# Engineering an antibody Fv against a Microbacterium tail assembly chaperone

The target, a tail assembly chaperone from Microbacterium: MIDIDAGIAKARARAEKRETVVQPVIFNDAQIGVKMTAMSDDDWRAYTLLHPPREAVRLDLNAATNLDSAVREYQGVVLVDGDESDDLLATNADGETVYRWPEVYDTLSRQDRENLAFALWMIHDSWYQEALKTAGKARTGSPQS

The starting antibody Fv: VH: EVQLVQSGAEVKKPGASVKVSCKASGYTSTLYLIYWVRQAPGQGLEWIGEIWVSSGTKNFNEKFKSRATLTVDTSTSTAYLELSSLRSEDTAVYYCAREAQDIYWGQGTLVTVSS VL: DIQMTQSPSSLSASVGDRVTITCKASQNVGFMLAWFQQKPGKAPKGLIRSASFLQSGVPSRFSGSGSGTDFTLTISSLQPEDFATYYCQQLRSTPITFGQGTKVEIK

The predicted pose of the binder on its target:
Amino acid sequence: MIDIDAGIAKARARAEKRETVVQPVIFNDAQIGVKMTAMSDDDWRAYTLLHPPREAVRLDLNAATNLDSAVREYQGVVLVDGDESDDLLATNADGETVYRWPEVYDTLSRQDRENLAFALWMIHDSWYQEALKTAGKARTGSPQS
Amino acid sequence: EVQLVQSGAEVKKPGASVKVSCKASGYTSTLYLIYWVRQAPGQGLEWIGEIWVSSGTKNFNEKFKSRATLTVDTSTSTAYLELSSLRSEDTAVYYCAREAQDIYWGQGTLVTVSS
Amino acid sequence: DIQMTQSPSSLSASVGDRVTITCKASQNVGFMLAWFQQKPGKAPKGLIRSASFLQSGVPSRFSGSGSGTDFTLTISSLQPEDFATYYCQQLRSTPITFGQGTKVEIK
């Protein structure tokens, strides 16, 4: 028996919790963490539409998204090093707030950029795959294709 | 659901060429990326090459690059592999695969090369 | 070229058993890893794409995990129709390369 009220409550609780990842990279000859926080499902879908896949790039075909520009322009990135963090926000000479993640991103190795792309994509898609596995385990009948 | 239907088995002599077709059908016939793989009897899988349908970009396994030709007819949603200068070692089942996010495979085409 | 190594090369199991097959890449392939099943005389059947995503029409007893260099295919409750050879393939860079295969036999 499907319990609609329990299902809605569970979905609302999940929507309020945001997955995070801290991906190690080499920056300024030291390993630091790049912390990224997942968007809501709706915001992520809208964001990926702003980053259409590049032609003839298999990574982008698999993700249906330009993962290079998606990572480079991702908002809310925080650098972490132990207990220290930097939200990459600075004030320029005109008093304007400048977000410096793209500047940091442009210094990273190709391998680190690709690892960030993998991490960003995974934090937005992993919950659904885990939910399908759990639901399949709980069923009493034949698996649904 | 994408279905890939390949042309029938071929028997060829050494030195000849073979052209295998791979037609997409079903709910969507969009090809995106078609790649070709072969499996000789008792052997592992070998990737031959790929063609990106919209750009025409091709990438080949160096082993086959001089003898393999990949084409697509978008009006019929059909991809083709042509392999020239056949040898007995080319005897294998040849598969096409269509990669978007999901990967679908054709049923295979047996190519037998014997004198 | 990226080498893909599967283990075990073969196994025997009973209906209902949990089966685990591993695949190791010689280089980081991120999530660019797929699993497929091949039965004798049949076309290959895609199971898992992007390391952990179940393809449409595939029974939920199949699951994939891992990223980078170490990957696992799991069959949670083996069925008689799961007798087959299973392959991983990396899709990160050309030439696309495949594991040697794992033959699963039902006791």
């Amino acid at each position: 028996m499907i319990d609609i009220d329990a299902g809605i409550a569970k979905a609302r609780a999940r929507a309020e919790k945001r997955e995070t990842v801290v991906q190690p990279v080499i920056f300024n000859d030291a390993q630091i963490g790049v912390k990224m926080t997942a968007m809501s499902d709706d915001d992520w879908r809208a964001y990926t539409l702003l980053h259409p896949p590049r032609e003839a790039v298999r990574l982008d075909l698999n993700a249906a998204t330009n993962l290079d520009s998606a990572v480079r322009e991702y908002q809310g990135v925080v650098l972490v090093d132990g207990d220290e963090s930097d939200d990459l926000l600075a004030t320029n000479a005109d008093g304007e707030t400048v977000y410096r993640w793209p500047e940091v991103y442009d210094t990273l190795s190709r391998q680190d950029r690709e690892n960030l792309a993998f991490a960003l994509w995974m934090i937005h898609d992993s919950w659904y795959q885990e939910a399908l596995k759990t639901a399949g385990k709980a069923r009493t009948g034949s698996p649904q294709s | 659901e994408v279905q890939l239907v390949q042309s029938g088995a071929e028997v060829k002599k050494p030195g000849a060429s073979v052209k295998v077709s791979c037609k997409a059908s079903g709910y969507t016939s969009t090809l995106y990326l078609i790649y070709w793989v072969r499996q000789a009897p008792g052997q592992g899988l070998e990737w031959i090459g790929e063609i990106w349908v919209s750009s025409g970009t091709k990438n080949f396994n160096e082993k086959f690059k001089s003898r393999a030709t990949l084409t697509v007819d978008t009006s019929t949603s059909t991809a083709y592999l042509e392999l020239s200068s056949l040898r007995s070692e080319d005897t294998a089942v040849y598969y096409c695969a269509r990669e978007a996010q999901d990967i679908y495979w054709g049923q295979g085409t047996l190519v037998t090369v014997s004198s | 070229d990226i080498q893909m190594t599967q283990s075990p090369s073969s196994l025997s199991a009973s209906v209902g058993d949990r089966v685990t097959i591993t695949c190791k890449a010689s280089q980081n392939v991120g999530f660019m890893l797929a699993w497929f099943q091949q039965k004798p005389g049949k076309a290959p059947k895609g199971l898992i794409r992007s390391a952990s995503f179940l393809q449409s029409g595939v029974p939920s007893r199949f699951s994939g995990s891992g990223s980078g260099t170490d990957f696992t295919l799991t069959i949670s409750s083996l069925q008689p129709e799961d007798f087959a050879t299973y392959y991983c393939q990396q899709l990160r860079s050309t030439p696309i390369t495949f594991g040697q295969g794992t033959k699963v036999e039902i006791k």

Antibody residues are marked HC (heavy chain) or LC (light chain), and unmarked residues belong to the target. Numbering runs sequentially along each chain.

The site has two parts. The heavy chain meets a loop and helix spanning Glu55 to Asn62, where HC Glu50 and HC Glu99 form salt bridges with Arg58. The light chain lies mainly along a helical surface bearing Glu114, Phe118 and Trp121.

All structures and binding changes described here are computed predictions rather than measurements. Each variant is made from, and compared with, the best design so far, called the reference.

## The loops around Leu61

Variant 1 changes HC tryptophan 52 to tyrosine, HC alanine 100 to glycine and LC glycine 30 to asparagine. The tryptophan rests against Ala56, Val57, Arg58 and Leu61, the alanine grazes Leu61 and Asn62, and the glycine just reaches Phe118. The prediction flags this variant as probably tighter than the starting design.

HC Tyr52 hydrogen-bonds to the Arg58 backbone, the HC Gly100 backbone bonds to Asn62, and LC Asn30 meets Phe118. These gains may outweigh packing lost elsewhere against Arg58, Leu59 and Leu61, though no single edit can be credited. All three pass into the new reference.

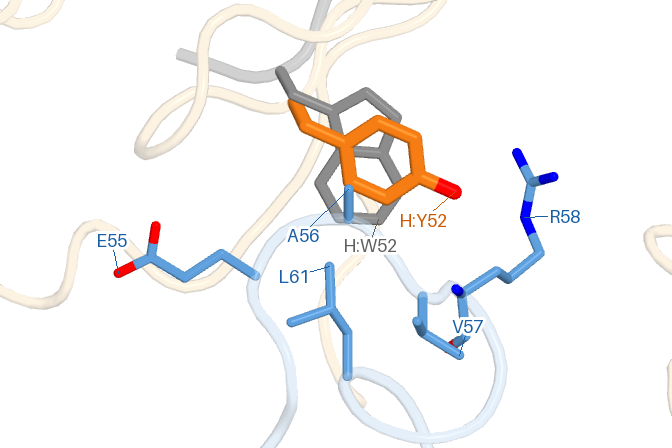
HC tryptophan 52 (gray) to tyrosine (orange), with target residues Glu55 to Arg58 and Leu61 in blue. In every panel, a dashed line is a polar contact in that particular model; the text goes by what most predictions agree on, which may be fewer bonds.

Variant 2 changes HC tyrosine 52 to valine and LC isoleucine 96 to tyrosine. The old tyrosine holds the Arg58 backbone and touches Ala56, Val57 and Leu61, while the isoleucine only brushes Arg58. As far as predicted binding goes, the pair is severely detrimental and is dropped.

No reliable pose emerges to explain this. Valine may be too short to cover the loop, or the added tyrosine may crowd Arg58.

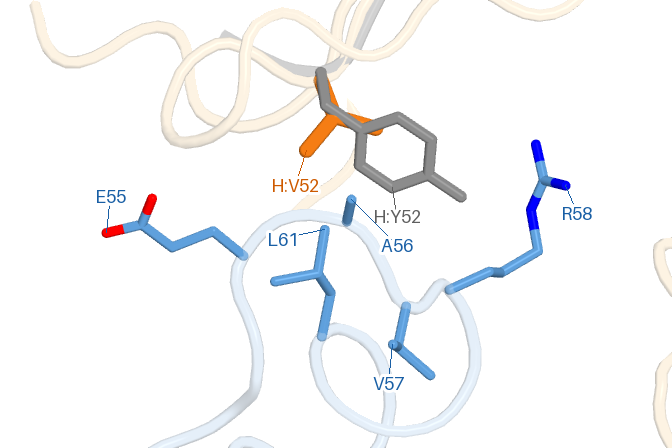
HC tyrosine 52 to valine, overlaid on the reference pose beside Glu55 to Arg58 and Leu61.

Variant 3 changes HC leucine 31 to methionine, HC tyrosine 32 to phenylalanine and HC leucine 33 to aspartate. HC Leu31 contacts Pro53 and Leu61. The other two skim Leu61, with HC Leu33 also near Arg58. The modelled result is a large loss for binding, and the reference stands.

The complex cannot be placed with confidence. The cost of burying aspartate beside hydrophobic Leu61 is one possible cause.

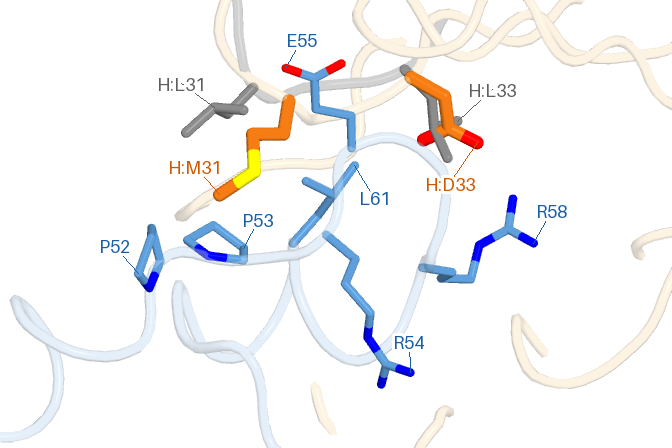
HC leucine 31 to methionine and HC leucine 33 to aspartate, overlaid on the reference pose near Pro53, Arg58 and Leu61.

## The Phe118 patch and the Arg58 region

Variant 4 changes HC tyrosine 32 to phenylalanine and LC phenylalanine 31 to tyrosine. The former grazes Leu61, and the latter lies against Phe118 and Met122. Should these edits be adopted, the target is expected to be held about equally tightly, so neither is kept.

HC Phe32 remains marginal. LC Tyr31 keeps Phe118 but loses Met122, while LC Asn30 gains a hydrogen bond to Asn115 and LC Phe53 meets Trp121. The changes may cancel.

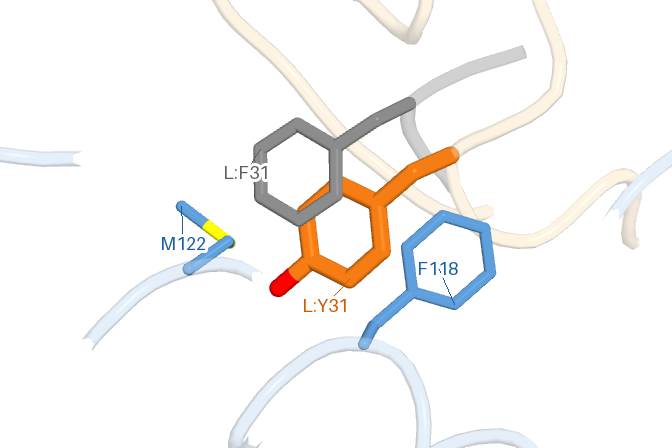
LC phenylalanine 31 to tyrosine, beside Phe118 and Met122.

Variant 5 changes HC tyrosine 52 to asparagine and LC serine 52 to glycine. The tyrosine spans Ala56 to Arg58 and Leu61, whereas the serine scarcely reaches Gln129 and Lys133. The pair is flagged as probably looser than the reference and is set aside.

HC Asn52 bonds to the Glu55 backbone but gives up the ring's contacts. HC Leu31 also loses Pro53, and HC Thr57 loses Ala56. LC Gly52 stays peripheral, so the likelier explanation is that a small polar group cannot replace a broad aromatic surface.

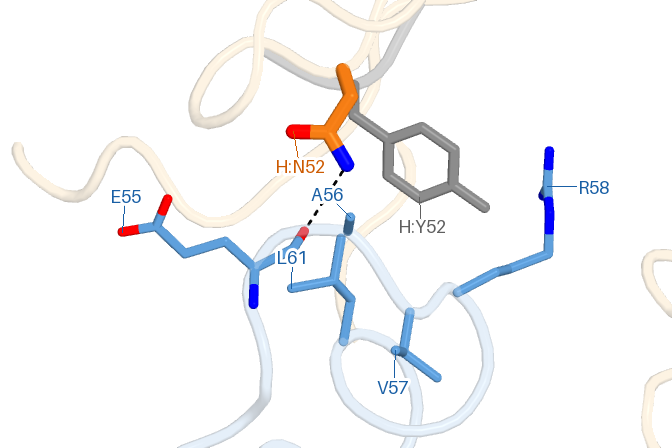
HC tyrosine 52 to asparagine, with Glu55 to Arg58 and Leu61.

Variant 6 changes HC glutamate 99 to lysine. The glutamate lies along Arg58, forms a salt bridge with it and hydrogen-bonds to Asn62. For predicted binding, the edit is highly detrimental and is rejected.

No dependable pose remains. Lysine presumably replaces attraction to the positive Arg58 with repulsion.

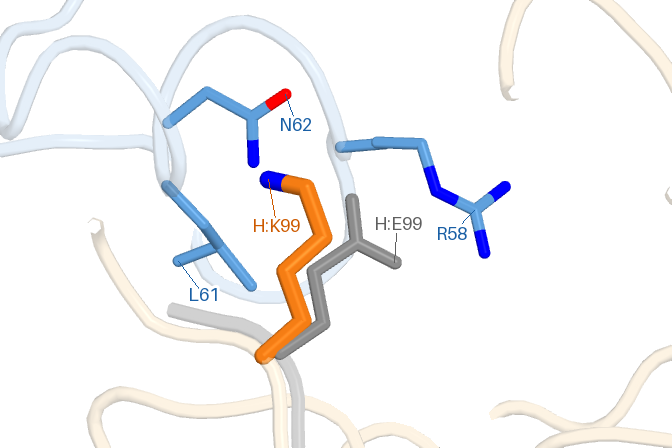
HC glutamate 99 to lysine, overlaid on the reference pose with Arg58, Leu61 and Asn62.

Variant 7 changes LC asparagine 30 to glutamine and LC leucine 54 to tyrosine. The asparagine touches Phe118, and the leucine's backbone bonds to Gln129. On the computed evidence, binding hardly changes, and the reference stays.

LC Gln30 keeps Phe118 and adds a hydrogen bond to Asn115. LC Tyr54 keeps the backbone bond and reaches Leu132, while LC Phe53 gains Trp121. The contacts do not explain why these additions bring no benefit.

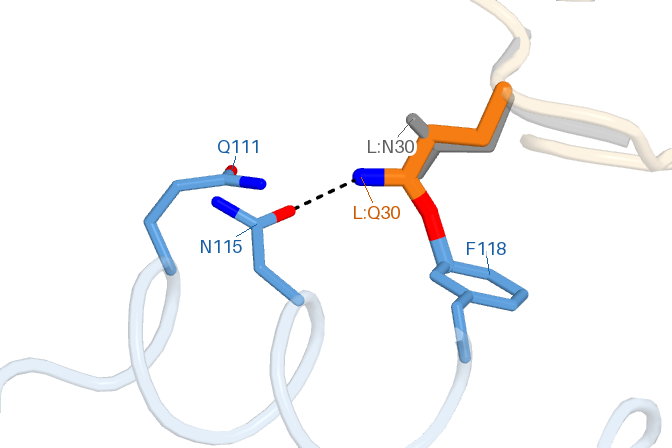
LC asparagine 30 to glutamine, near Gln111, Asn115 and Phe118.

Variant 8 changes LC phenylalanine 31 to isoleucine, replacing the ring that sits against Phe118 and Met122. With this edit adopted, the target is predicted to be held more tightly.

LC Ile31 retains both neighbours and adds Trp121. Its compact, branched side chain probably fits among these hydrophobic residues better than a flat ring does. The variant becomes the reference.

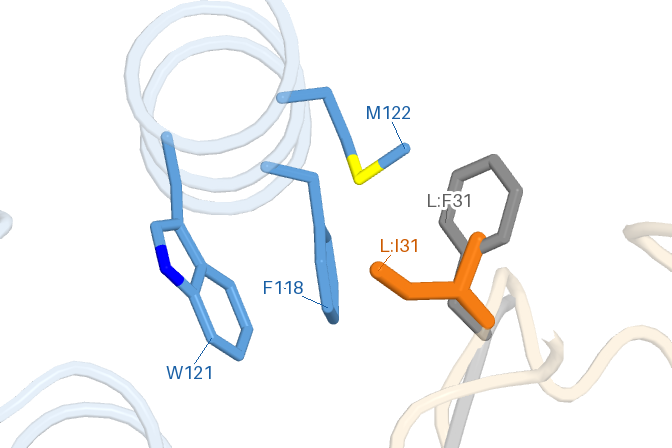
LC phenylalanine 31 to isoleucine, among Phe118, Trp121 and Met122.

## The rim near Glu55, Glu114 and Gln129

Variant 9 changes HC serine 55 to alanine, at a position in faint contact with Glu55 and Ala56. The prediction marks it as probably indistinguishable from the reference, which is retained.

HC Ala55 settles against Glu55, but HC Thr57 loses Ala56, HC Gln101 loses its bond to the Asn62 backbone, and LC Ser50 loses Trp121. The serine hydroxyl appears dispensable.

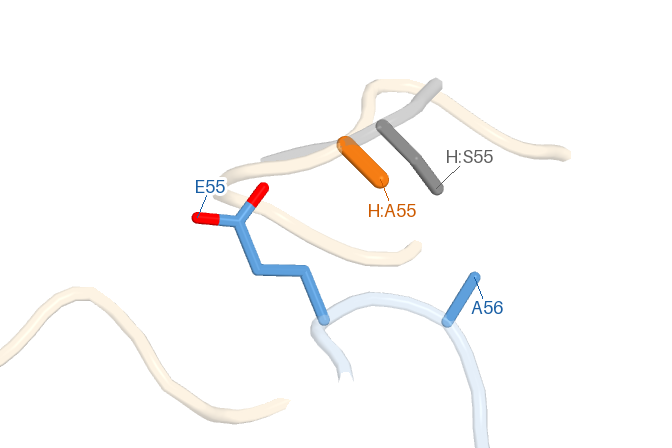
HC serine 55 to alanine, beside Glu55 and Ala56.

Variant 10 changes HC glycine 100 to alanine, LC serine 52 to methionine and LC isoleucine 96 to leucine. The glycine's backbone bonds to Asn62, the serine skims Gln129 and Lys133, and the isoleucine brushes Arg58. In terms of modelled binding, the set is detrimental and is discarded.

HC Ala100 preserves the backbone bond, LC Met52 reaches Met122, and LC Leu96 meets Arg58. However, HC Gln101 loses its bond to Asn62 and LC Leu91 loses Arg58. The new side chains may displace their neighbours, but their effects cannot be separated.

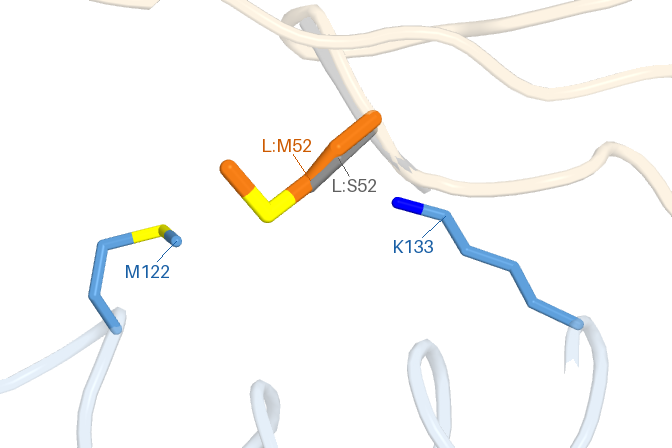
LC serine 52 to methionine, with Met122 and Lys133.

Variant 11 changes HC serine 55 to alanine and LC arginine 92 to tyrosine. The serine grazes Glu55 and Ala56, and the arginine forms a salt bridge with Glu114. The computed result is a gain for binding, and both edits are carried forward.

HC Ala55 again meets Glu55. LC Tyr92 hydrogen-bonds to Glu114 and lies against both Glu114 and Phe118, although HC Thr57, HC Gln101 and LC Leu91 lose contacts. Because the alanine alone is neutral, the tyrosine probably supplies the gain, preserving a polar link while covering aromatic surface.

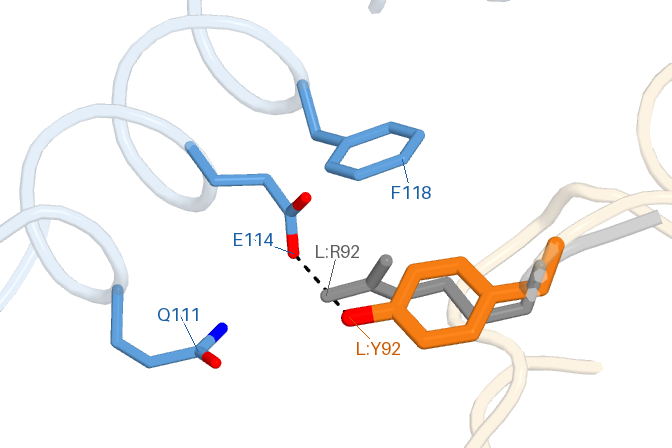
LC arginine 92 to tyrosine, near Gln111, Glu114 and Phe118.

Variant 12 changes HC leucine 31 to tyrosine, LC isoleucine 31 to phenylalanine and LC serine 52 to histidine. The leucine touches Pro53 and Glu55, the isoleucine contacts Phe118, Trp121 and Met122, and the serine just reaches Gln129. If the set is adopted, the expected grip on the target is about the same, so the reference is unchanged.

HC Tyr31 adds Leu61, LC Phe31 loses Trp121, and LC His52 makes only glancing contacts. LC Leu54 also loses Leu132. A heavy-chain gain may offset the loss of the isoleucine.

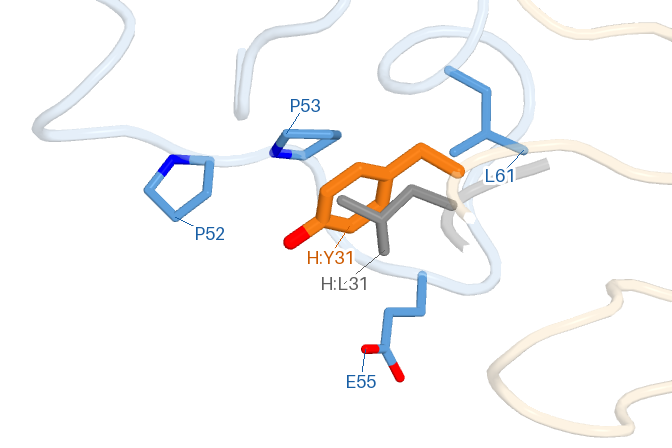
HC leucine 31 to tyrosine, with Pro52, Pro53, Glu55 and Leu61.

## The salt bridges and the Gln129 flank

Variant 13 changes HC glutamate 99 to arginine, replacing a partner of Arg58 and Asn62. The prediction flags it as probably far looser than the reference, and it is not kept.

The antibody takes a different pose, with HC Arg99 merely brushing Leu49 and Leu50. Together with the lysine result, this suggests that Arg58 does not tolerate a positive neighbour here.

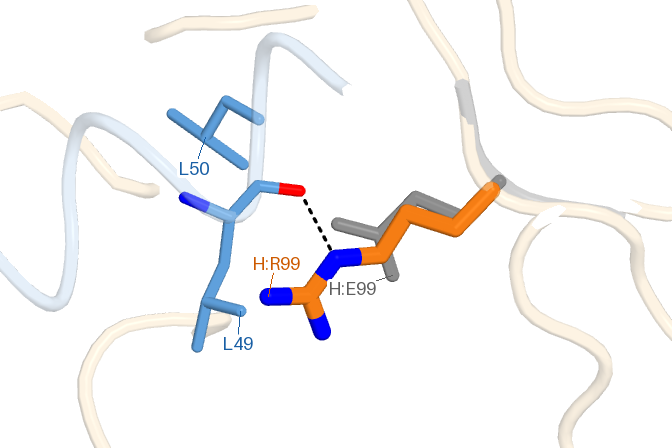
HC glutamate 99 to arginine near Leu49 and Leu50, with the reference antibody overlaid on the new pose.

Variant 14 changes HC glutamate 50 to glutamine, LC phenylalanine 53 to glutamate and LC threonine 94 to tryptophan. HC Glu50 pairs with Arg58, which the threonine grazes, and the phenylalanine covers Trp121, Met122, Asp125 and Gln129. As far as expected binding goes, the combination is strongly detrimental and is dropped.

There is no trustworthy pose to inspect. A lost salt bridge, an acid near Asp125 and added bulk beside Arg58 could each contribute.

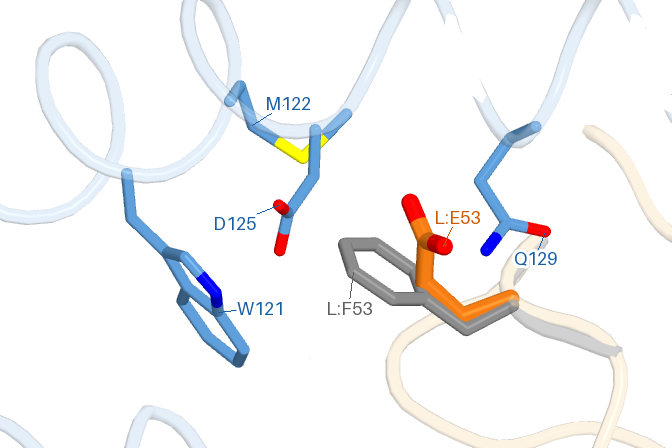
LC phenylalanine 53 to glutamate, overlaid on the reference pose with Trp121, Met122, Asp125 and Gln129.

Variant 15 changes HC tyrosine 32 to phenylalanine, HC glycine 100 to serine and LC leucine 54 to tyrosine. In this reference, both HC residues skim Leu61, and the glycine also brushes Asn62. The leucine touches Leu132 and bonds to Gln129 through its backbone. The edits make little difference to predicted binding and are left out.

Both HC positions remain marginal. LC Tyr54 adds Lys133, LC Met32 gains Asn62, and LC Ser60 gains Gly136. As in variant 7, extra contact along this flank seems to count for little.

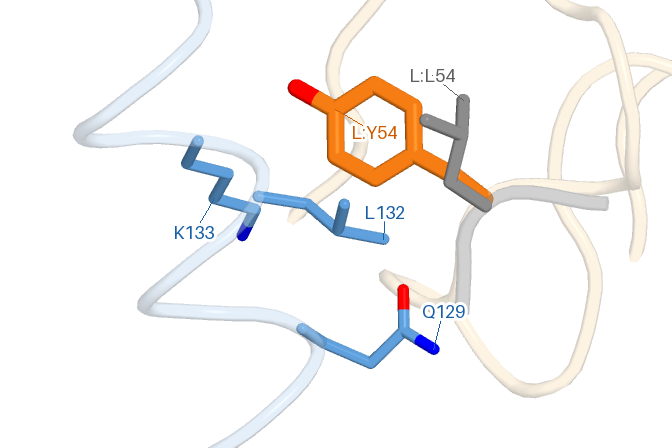
LC leucine 54 to tyrosine, beside Gln129, Leu132 and Lys133.

## The whole interface

The best design is variant 11, which has a confidently modelled interface and is predicted to bind far better than the start. It carries HC Tyr52, HC Ala55, HC Gly100, LC Asn30, LC Ile31 and LC Tyr92.

Its sequence: VH: EVQLVQSGAEVKKPGASVKVSCKASGYTSTLYLIYWVRQAPGQGLEWIGEIYVSAGTKNFNEKFKSRATLTVDTSTSTAYLELSSLRSEDTAVYYCAREGQDIYWGQGTLVTVSS VL: DIQMTQSPSSLSASVGDRVTITCKASQNVNIMLAWFQQKPGKAPKGLIRSASFLQSGVPSRFSGSGSGTDFTLTISSLQPEDFATYYCQQLYSTPITFGQGTKVEIK

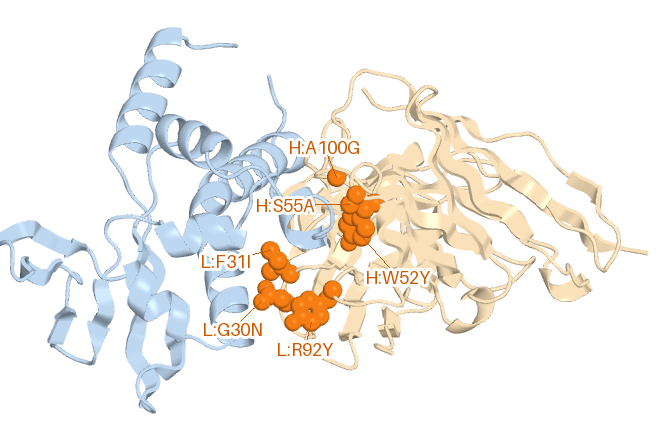
The final complex, with the target pale blue, the antibody pale orange and side chains that differ from the start as orange spheres.

Around Arg58, the predictions favor acidic partners at HC 99 and, on less direct evidence, HC 50. They also favor an aromatic ring at HC 52, where tyrosine both covers the loop and bonds to the Arg58 backbone. On the surface formed by Phe118, Trp121 and Met122, they favor branched, hydrophobic isoleucine at LC 31 and a tyrosine at LC 92 that also reaches Glu114, with LC Met32 and LC Phe53 retained.

They argue most clearly against positive charge at HC 99. Small side chains at HC 52 and acids at HC 33 or LC 53 also look best avoided, though these appear only alongside other edits. Added bulk at LC 52 or LC 54 shows no predicted benefit in the combinations tried. Overall, the predictions favor matching charge at Arg58 and shape around Phe118 over simply adding contacts.